A nanobody against a DUF2147 domain-containing protein, step by step

The starting design is a 119-residue nanobody that sits against a DUF2147 domain-containing protein from Pseudomonadota, meeting its strands and nearby loops mainly through CDR2 and CDR3. All structures and binding outcomes here are computed, not measured. Residues are numbered sequentially along each chain, not by an antibody scheme.

Target: MRFYCLALLAALPAAAHAAEPITGQWVTKEAKAIVTIAPCGGGLLCGKVTKALKPFTEGNGLDIRNPDPALRTRPIVGLTILSGFKDTGRDWRGRIYNPEEGRDYRSILRRLPDGSLEVKGCWGIFCQTQNWKAVR

Starting binder: EVQLVESGGGLVQPGRSLTLSCAASGFTVSSYLNGWYRQAPGKQRELVAAIYGGGTEYADSVKGRFTISRDNAKNSIYLQMNSLRPEDTALYYCARFDDIFSSLEDIVWGQGTQVTVSS

Co-folded model of the target and the binder:
Amino acid sequence: MRFYCLALLAALPAAAHAAEPITGQWVTKEAKAIVTIAPCGGGLLCGKVTKALKPFTEGNGLDIRNPDPALRTRPIVGLTILSGFKDTGRDWRGRIYNPEEGRDYRSILRRLPDGSLEVKGCWGIFCQTQNWKAVR
Amino acid sequence: EVQLVESGGGLVQPGRSLTLSCAASGFTVSSYLNGWYRQAPGKQRELVAAIYGGGTEYADSVKGRFTISRDNAKNSIYLQMNSLRPEDTALYYCARFDDIFSSLEDIVWGQGTQVTVSS
């Protein structure tokens, strides 16, 4: 007489990998500006310059370096410079616009363990990284 | 003192070639990201080519026509410009930058060398 003891192993669902949250206010390199990252639809995040902390060196705070002449009169404060960021599970990927150069780049954002934001921009094979501090 | 000195600009006909040179002093070119910018009349300064380590990158407008190179022994960088077009007419600057994001005010610039492409 054999007693069958079937232990029901509850399979735990595999945890979905989500990147660390990056929403909030961030102080850019050299404390030039505050960028606010927030949802912008479709599960995407966008970042807008919400405050200038230092005077911009040219253009009286206007987007004068933009390749489109029709856009050169728009203020940098209020400008979306981080666009279309998707959660990849490890990081956030989208594009960054640098108004001081008038160019956009492929970009990777990642929250670091110290609470700072790693901001990577790439021109082809060349990538560079900045760290932005959280606003307290 | 960090300096960059460009040479080799001039007047050339469309379809011809030109080599720009940039002699660096006060730093070792192989230790930095270096490149060439250009500024056409009435236009913004634009990044044309960059070199670091064994890697190079080009703006789409010059890809396949221009080649950036480095000579570590001469502490110099070069821009070979082939199949020149009138729209390549610009003041060309050698540049050293700490990262690709550097604002234009943070870049170390040379004085520039004029390239004029016209018939």

Binder residues L33, L47, A50, Y52 and E57 gather around the target's aromatic W123 and F126. In CDR3, I100 and F101 lie against strands carrying target Y105 and Q128, while the binder's Q44 and L104 reach target R65. Each step alters the best design so far, called the parent.

The first step is E57D. Binder E57, in CDR2, rests against target W123, G124 and F126 and hydrogen-bonds to the backbone of I125. The variant is predicted to be a weaker binder than the parent, which stays. No reliable pose emerges, but aspartate is one carbon shorter and may not reach that backbone.

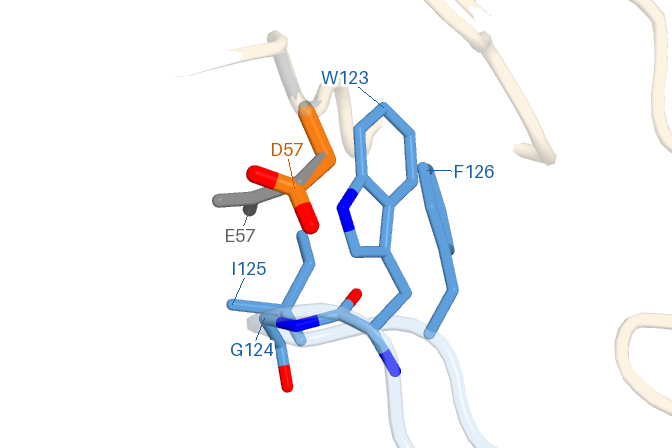
E57D overlaid on the parent's pose, with the old side chain gray, the new one orange, and target W123, G124, I125 and F126 blue. Throughout, dashed lines are the polar contacts of just the one model drawn; the description keeps to bonds found in a majority of the models.

Y52I replaces a CDR2 tyrosine that leans on target F126. This variant is expected to fall short of the parent in binding and is set aside. Its placement is uncertain; isoleucine, which branches close to the backbone, may fit poorly against the target's ring.

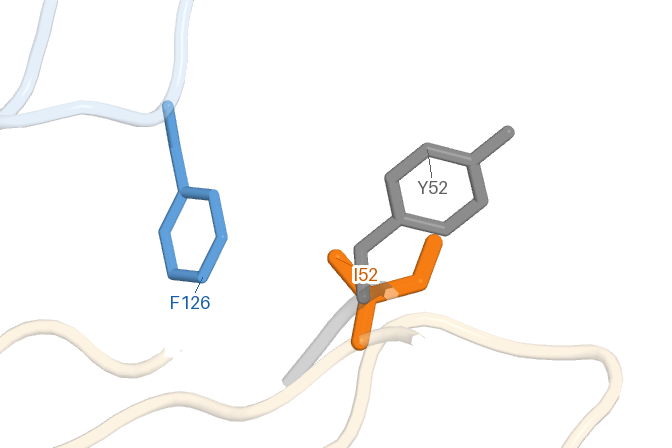
Y52I beside target F126.

I100G removes a CDR3 side chain that touches target W123 and Q128, at a position whose backbone hydrogen-bonds to target Y105. The predicted hold on the target loosens greatly, so I100 stays. The model settles on no pose, but glycine probably gives up nonpolar packing and makes the loop floppier.

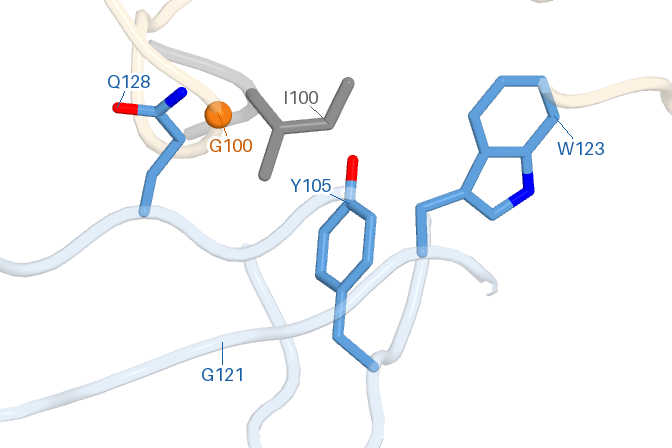
I100G overlaid on the parent's pose, near target Y105, G121, W123 and Q128.

I100P puts proline in the same place, against target Y105, W123 and Q128. It is likely a large setback for modelled binding and is dropped. The new contacts are unresolved. Proline is nonpolar too, but it restricts the backbone and lacks an amide hydrogen, either of which could matter here.

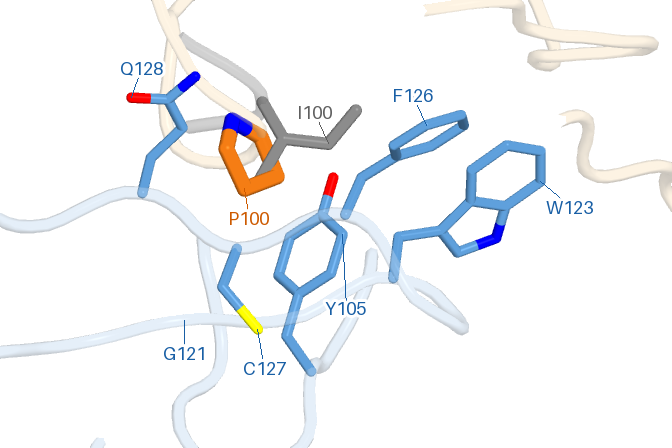
I100P among target Y105, W123, F126 and Q128.

F101M changes the neighboring CDR3 residue, whose ring lies against target I96, Y105, K120, G121, Q128 and Q130 while its backbone bonds to N98. The calculations indicate that the substitution strongly favors complex formation, and this variant becomes the parent. M101 touches target Y105, G121 and Q128, with a backbone hydrogen bond to Q128, and binder I100 gains contact with target F126 and C127. A slimmer, flexible side chain may let the loop settle better, even though it touches less itself.

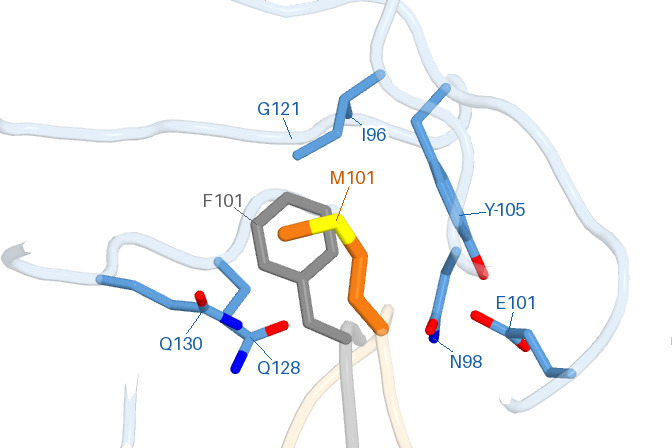
F101M among target I96, N98, Y105, G121, Q128 and Q130.

D99E lengthens an acidic CDR3 residue that, in this parent, only rests on target Q128. The variant is a stronger binder in the prediction and is carried forward. E99 forms a salt bridge with target K29 and a hydrogen bond to Q128, and the backbone of binder S102 now bonds to target N98. The extra carbon plausibly brings the carboxylate within reach of its partners.

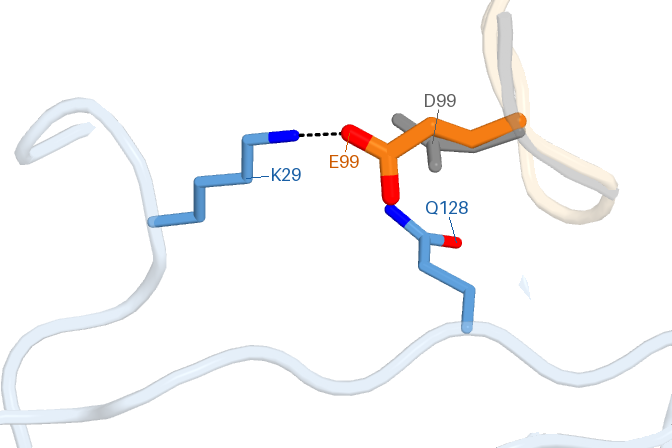
D99E with target K29 and Q128.

S102D places a charge on that CDR3 serine, whose backbone bonds to target N98. Given this substitution, binding is expected to fall far below the parent's, and serine is kept. No dependable structure results, though repulsion from nearby target E30 and E100 is a reasonable guess.

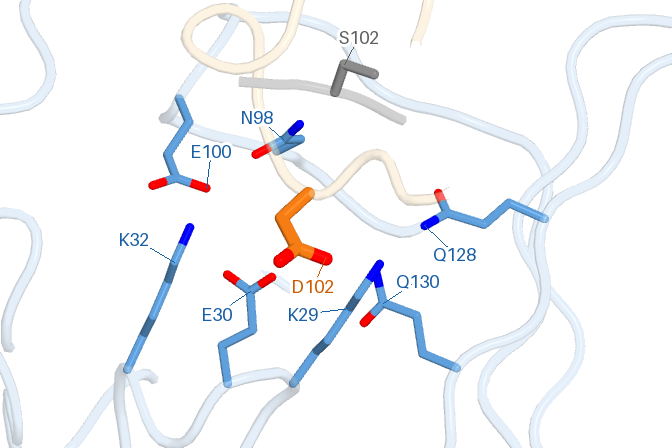
S102D overlaid on the parent's pose, near target K29, E30, K32, N98 and E100.

E57Y returns to the CDR2 glutamate, which now lies along target W123 through F126 and still bonds to the I125 backbone. With tyrosine, the modelled hold loosens sharply, and the parent stands. The variant cannot be placed with confidence; the ring may be unable to reproduce glutamate's hydrogen bond.

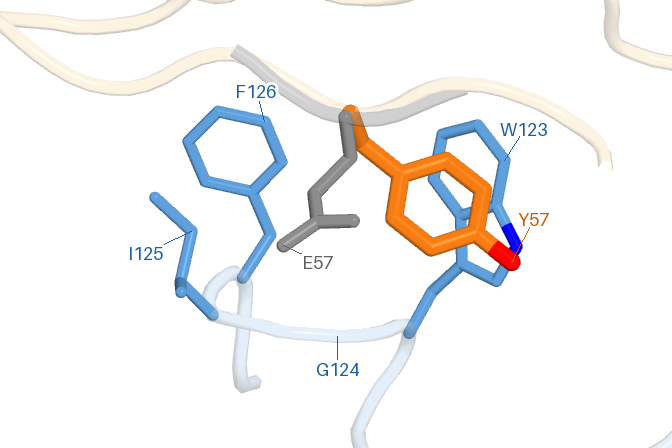
E57Y overlaid on the parent's pose, beside target W123, G124, I125 and F126.

The next step pairs Y52L with F97I. Binder Y52 touches target F126, while F97, in CDR3, has no lasting target contact. The pair is likely an improvement in computed binding, and both enter the parent. L52 still meets target F126, and I97 makes no steady contact either. Binder M101 adds packing against target I96 and N98, the backbone bond of binder I100 moves from target Y105 to Q128, and binder E99 loses its hydrogen bond to Q128. Leucine may suit the target's ring, or I97 may reshape CDR3 indirectly, but neither can be credited alone.

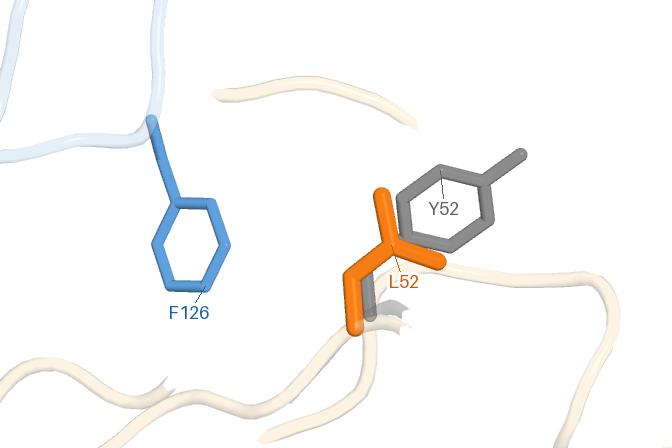
Y52L beside target F126.

E57Y is now combined with L104R. Binder E57 holds the target's I125 backbone, and L104, in CDR3, touches target R65 and E101 and shares a backbone hydrogen bond with target E100. The calculations indicate that the pair strongly disfavors complex formation, so neither is kept. No trustworthy pose is available. Tyrosine was already costly alone; arginine might also be repelled by target R65, but its share is unknown.

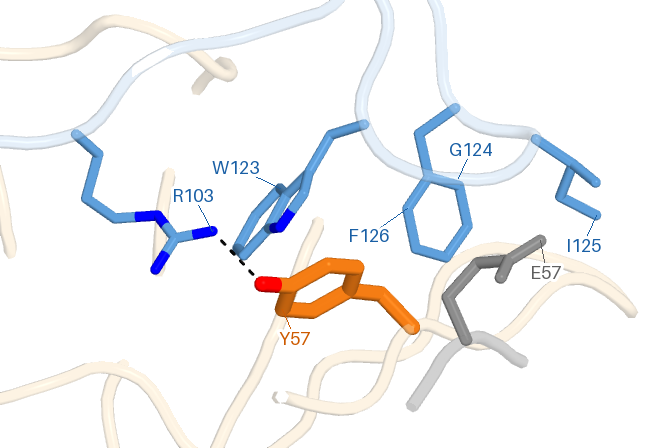
E57Y near target R103, W123, G124, I125 and F126.

I100L moves a branch in the binder side chain that now contacts target Y105, W123, F126 and C127, with its backbone bonded to Q128. The variant is predicted to bind about as well as the parent, which is retained. L100 touches only target Y105 and F126, while the backbone of binder M101 trades its bond to target Q128 for bonds to N98, E101 and Q130. Similar nonpolar bulk seems sufficient, perhaps because the loop adjusts around it.

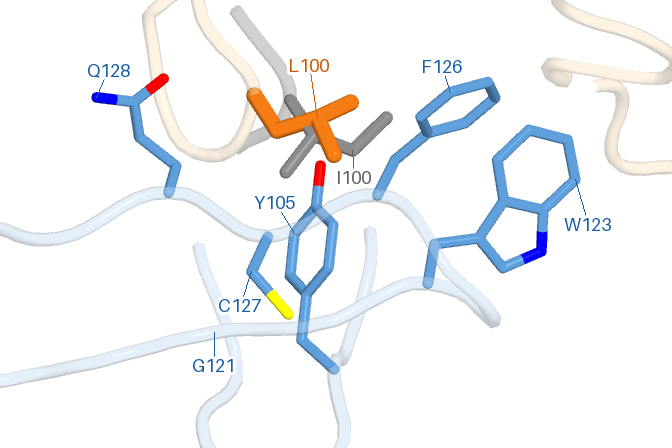
I100L among target Y105, W123, F126, C127 and Q128.

E57W and L104Q together replace the binder's glutamate at the target's I125 backbone and its leucine against target R65 and E101. The variant is expected to fall far short of the parent in binding and is discarded. Its position on the target is unclear. Losing the glutamate's hydrogen bond could explain the result, though tryptophan's bulk or the more polar glutamine may contribute.

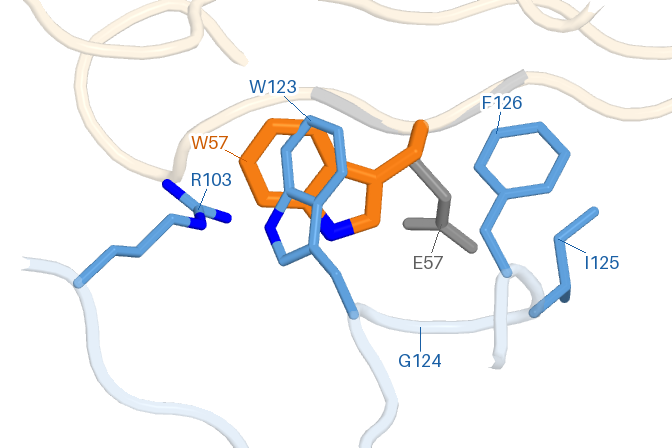
E57W overlaid on the parent's pose, near target R103, W123, G124, I125 and F126.

M101R and E105R bring positive charge to CDR3. Binder M101 nestles among target I96, N98, Y105, G121, Q128 and Q130, while binder E105 touches target T57, close to the like charge of E58. With both substitutions, the predicted hold loosens greatly, and the parent stays. Yet R105 forms a salt bridge with target E58, and R101 keeps much of methionine's packing and hydrogen-bonds to target Q128. Binder I100 loses contact with target C127. Partly burying a charge at position 101 may cost more than the new bonds repay, although the substitutions are not tested separately.

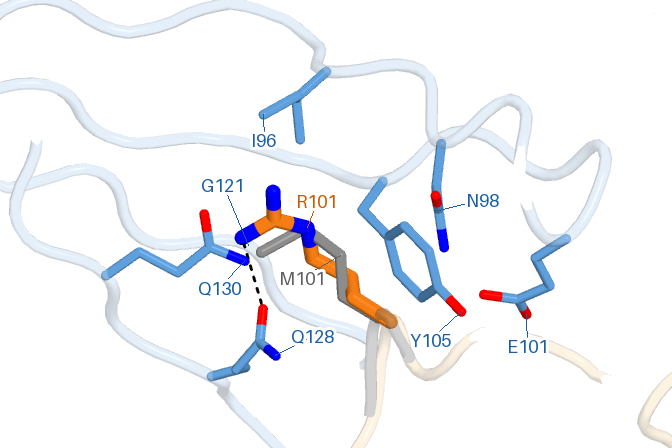
M101R among target I96, N98, Y105, G121, Q128 and Q130.

E57L puts a nonpolar side chain where the binder's glutamate lines target W123 through F126 and bonds to the I125 backbone. This is likely a major setback for computed binding and is not adopted. L57 still touches target W123 and F126, but the hydrogen bond and the contacts with G124 and I125 disappear. Binder L47 and A50 also lose target R103 and F126, respectively. Packing alone apparently cannot replace the polar anchor.

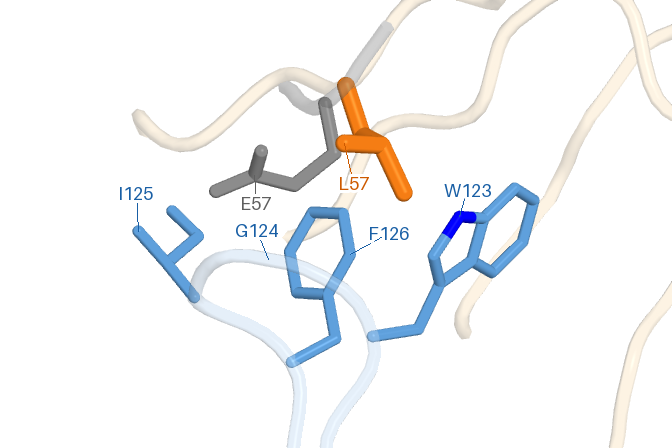
E57L beside target W123, G124, I125 and F126.

M101Y comes with E105H, changing the binder's methionine on the strands around target Y105 and its glutamate near target T57 and E58. By calculation, the pair strongly disfavors the complex, leaving the parent in place. Y101 packs broadly and hydrogen-bonds to the backbones of target V119, Q128 and Q130, while H105 only grazes target E100. Binder Q44 and L47 lose target R72 and R103, respectively. The contacts do not readily explain so large a loss; the ring may shift the binder's seating, or the histidine may be responsible.

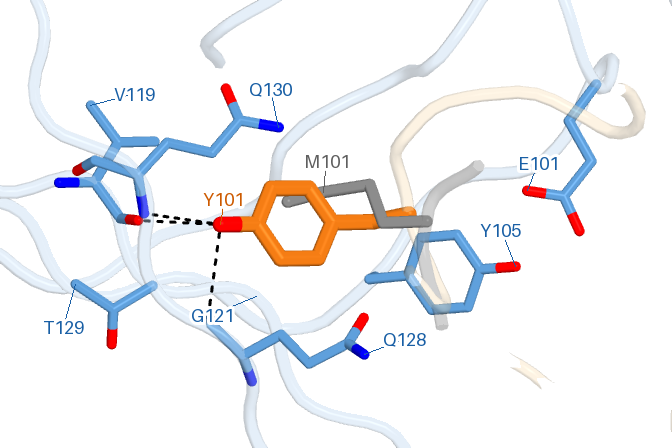
M101Y among target Y105, V119, G121, Q128 and Q130.

I51L alters a CDR2 residue that only brushes target F126. The variant is essentially no different from the parent in predicted binding, and I51 stays. L51 makes equally slight contact, which probably explains the indifference.

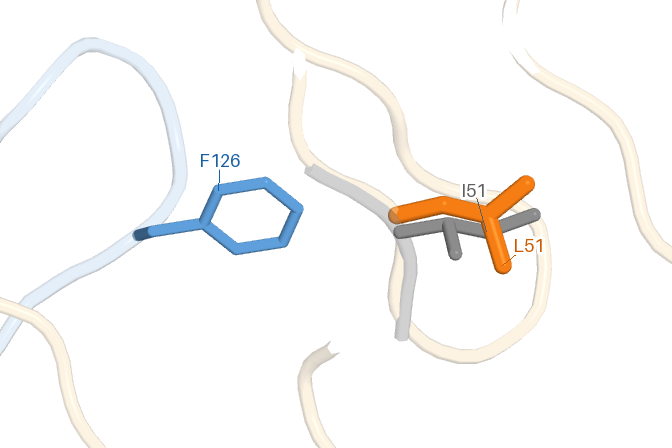
I51L near target F126.

The best design overall carries Y52L, F97I, D99E and F101M. It is predicted to bind far better than the start, with a confidently modelled interface.

Final binder: EVQLVESGGGLVQPGRSLTLSCAASGFTVSSYLNGWYRQAPGKQRELVAAILGGGTEYADSVKGRFTISRDNAKNSIYLQMNSLRPEDTALYYCARIDEIMSSLEDIVWGQGTQVTVSS

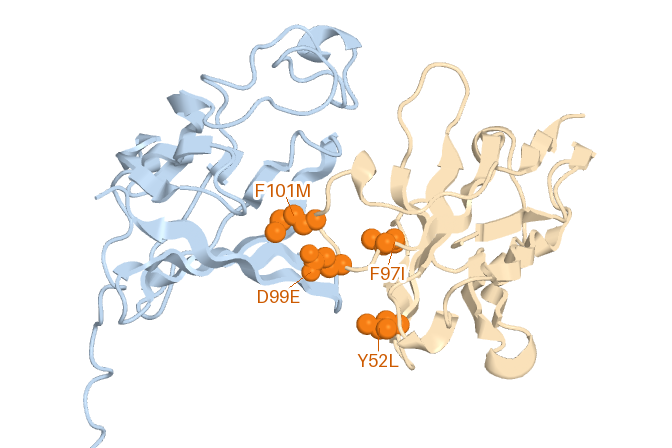
The final complex, with the target pale blue, the binder pale orange, and the side chains that differ from the start as orange spheres.

The predictions favor a binder that covers target W123 and F126 with nonpolar side chains, here L33, L47, A50, L52 and I100, and anchors the target's I125 backbone with glutamate at position 57. Every variant with a shorter, aromatic or aliphatic replacement for that glutamate fares worse. At binder position 52, leucine, tested only alongside I97, looks preferable to isoleucine.

In CDR3, they favor isoleucine or leucine at 100 and flexible, uncharged methionine at 101, against the strands bearing target Y105 and Q128. Glutamate is preferred to aspartate at 99, although its salt bridge does not persist in the final model. They disfavor glycine or proline at 100, phenylalanine at 101 and aspartate at 102. Arginine or tyrosine at 101 and replacements for binder L104 and E105 also look unpromising, but that evidence comes only from paired substitutions. On this surface, added hydrogen bonds and salt bridges do not by themselves ensure better predicted binding.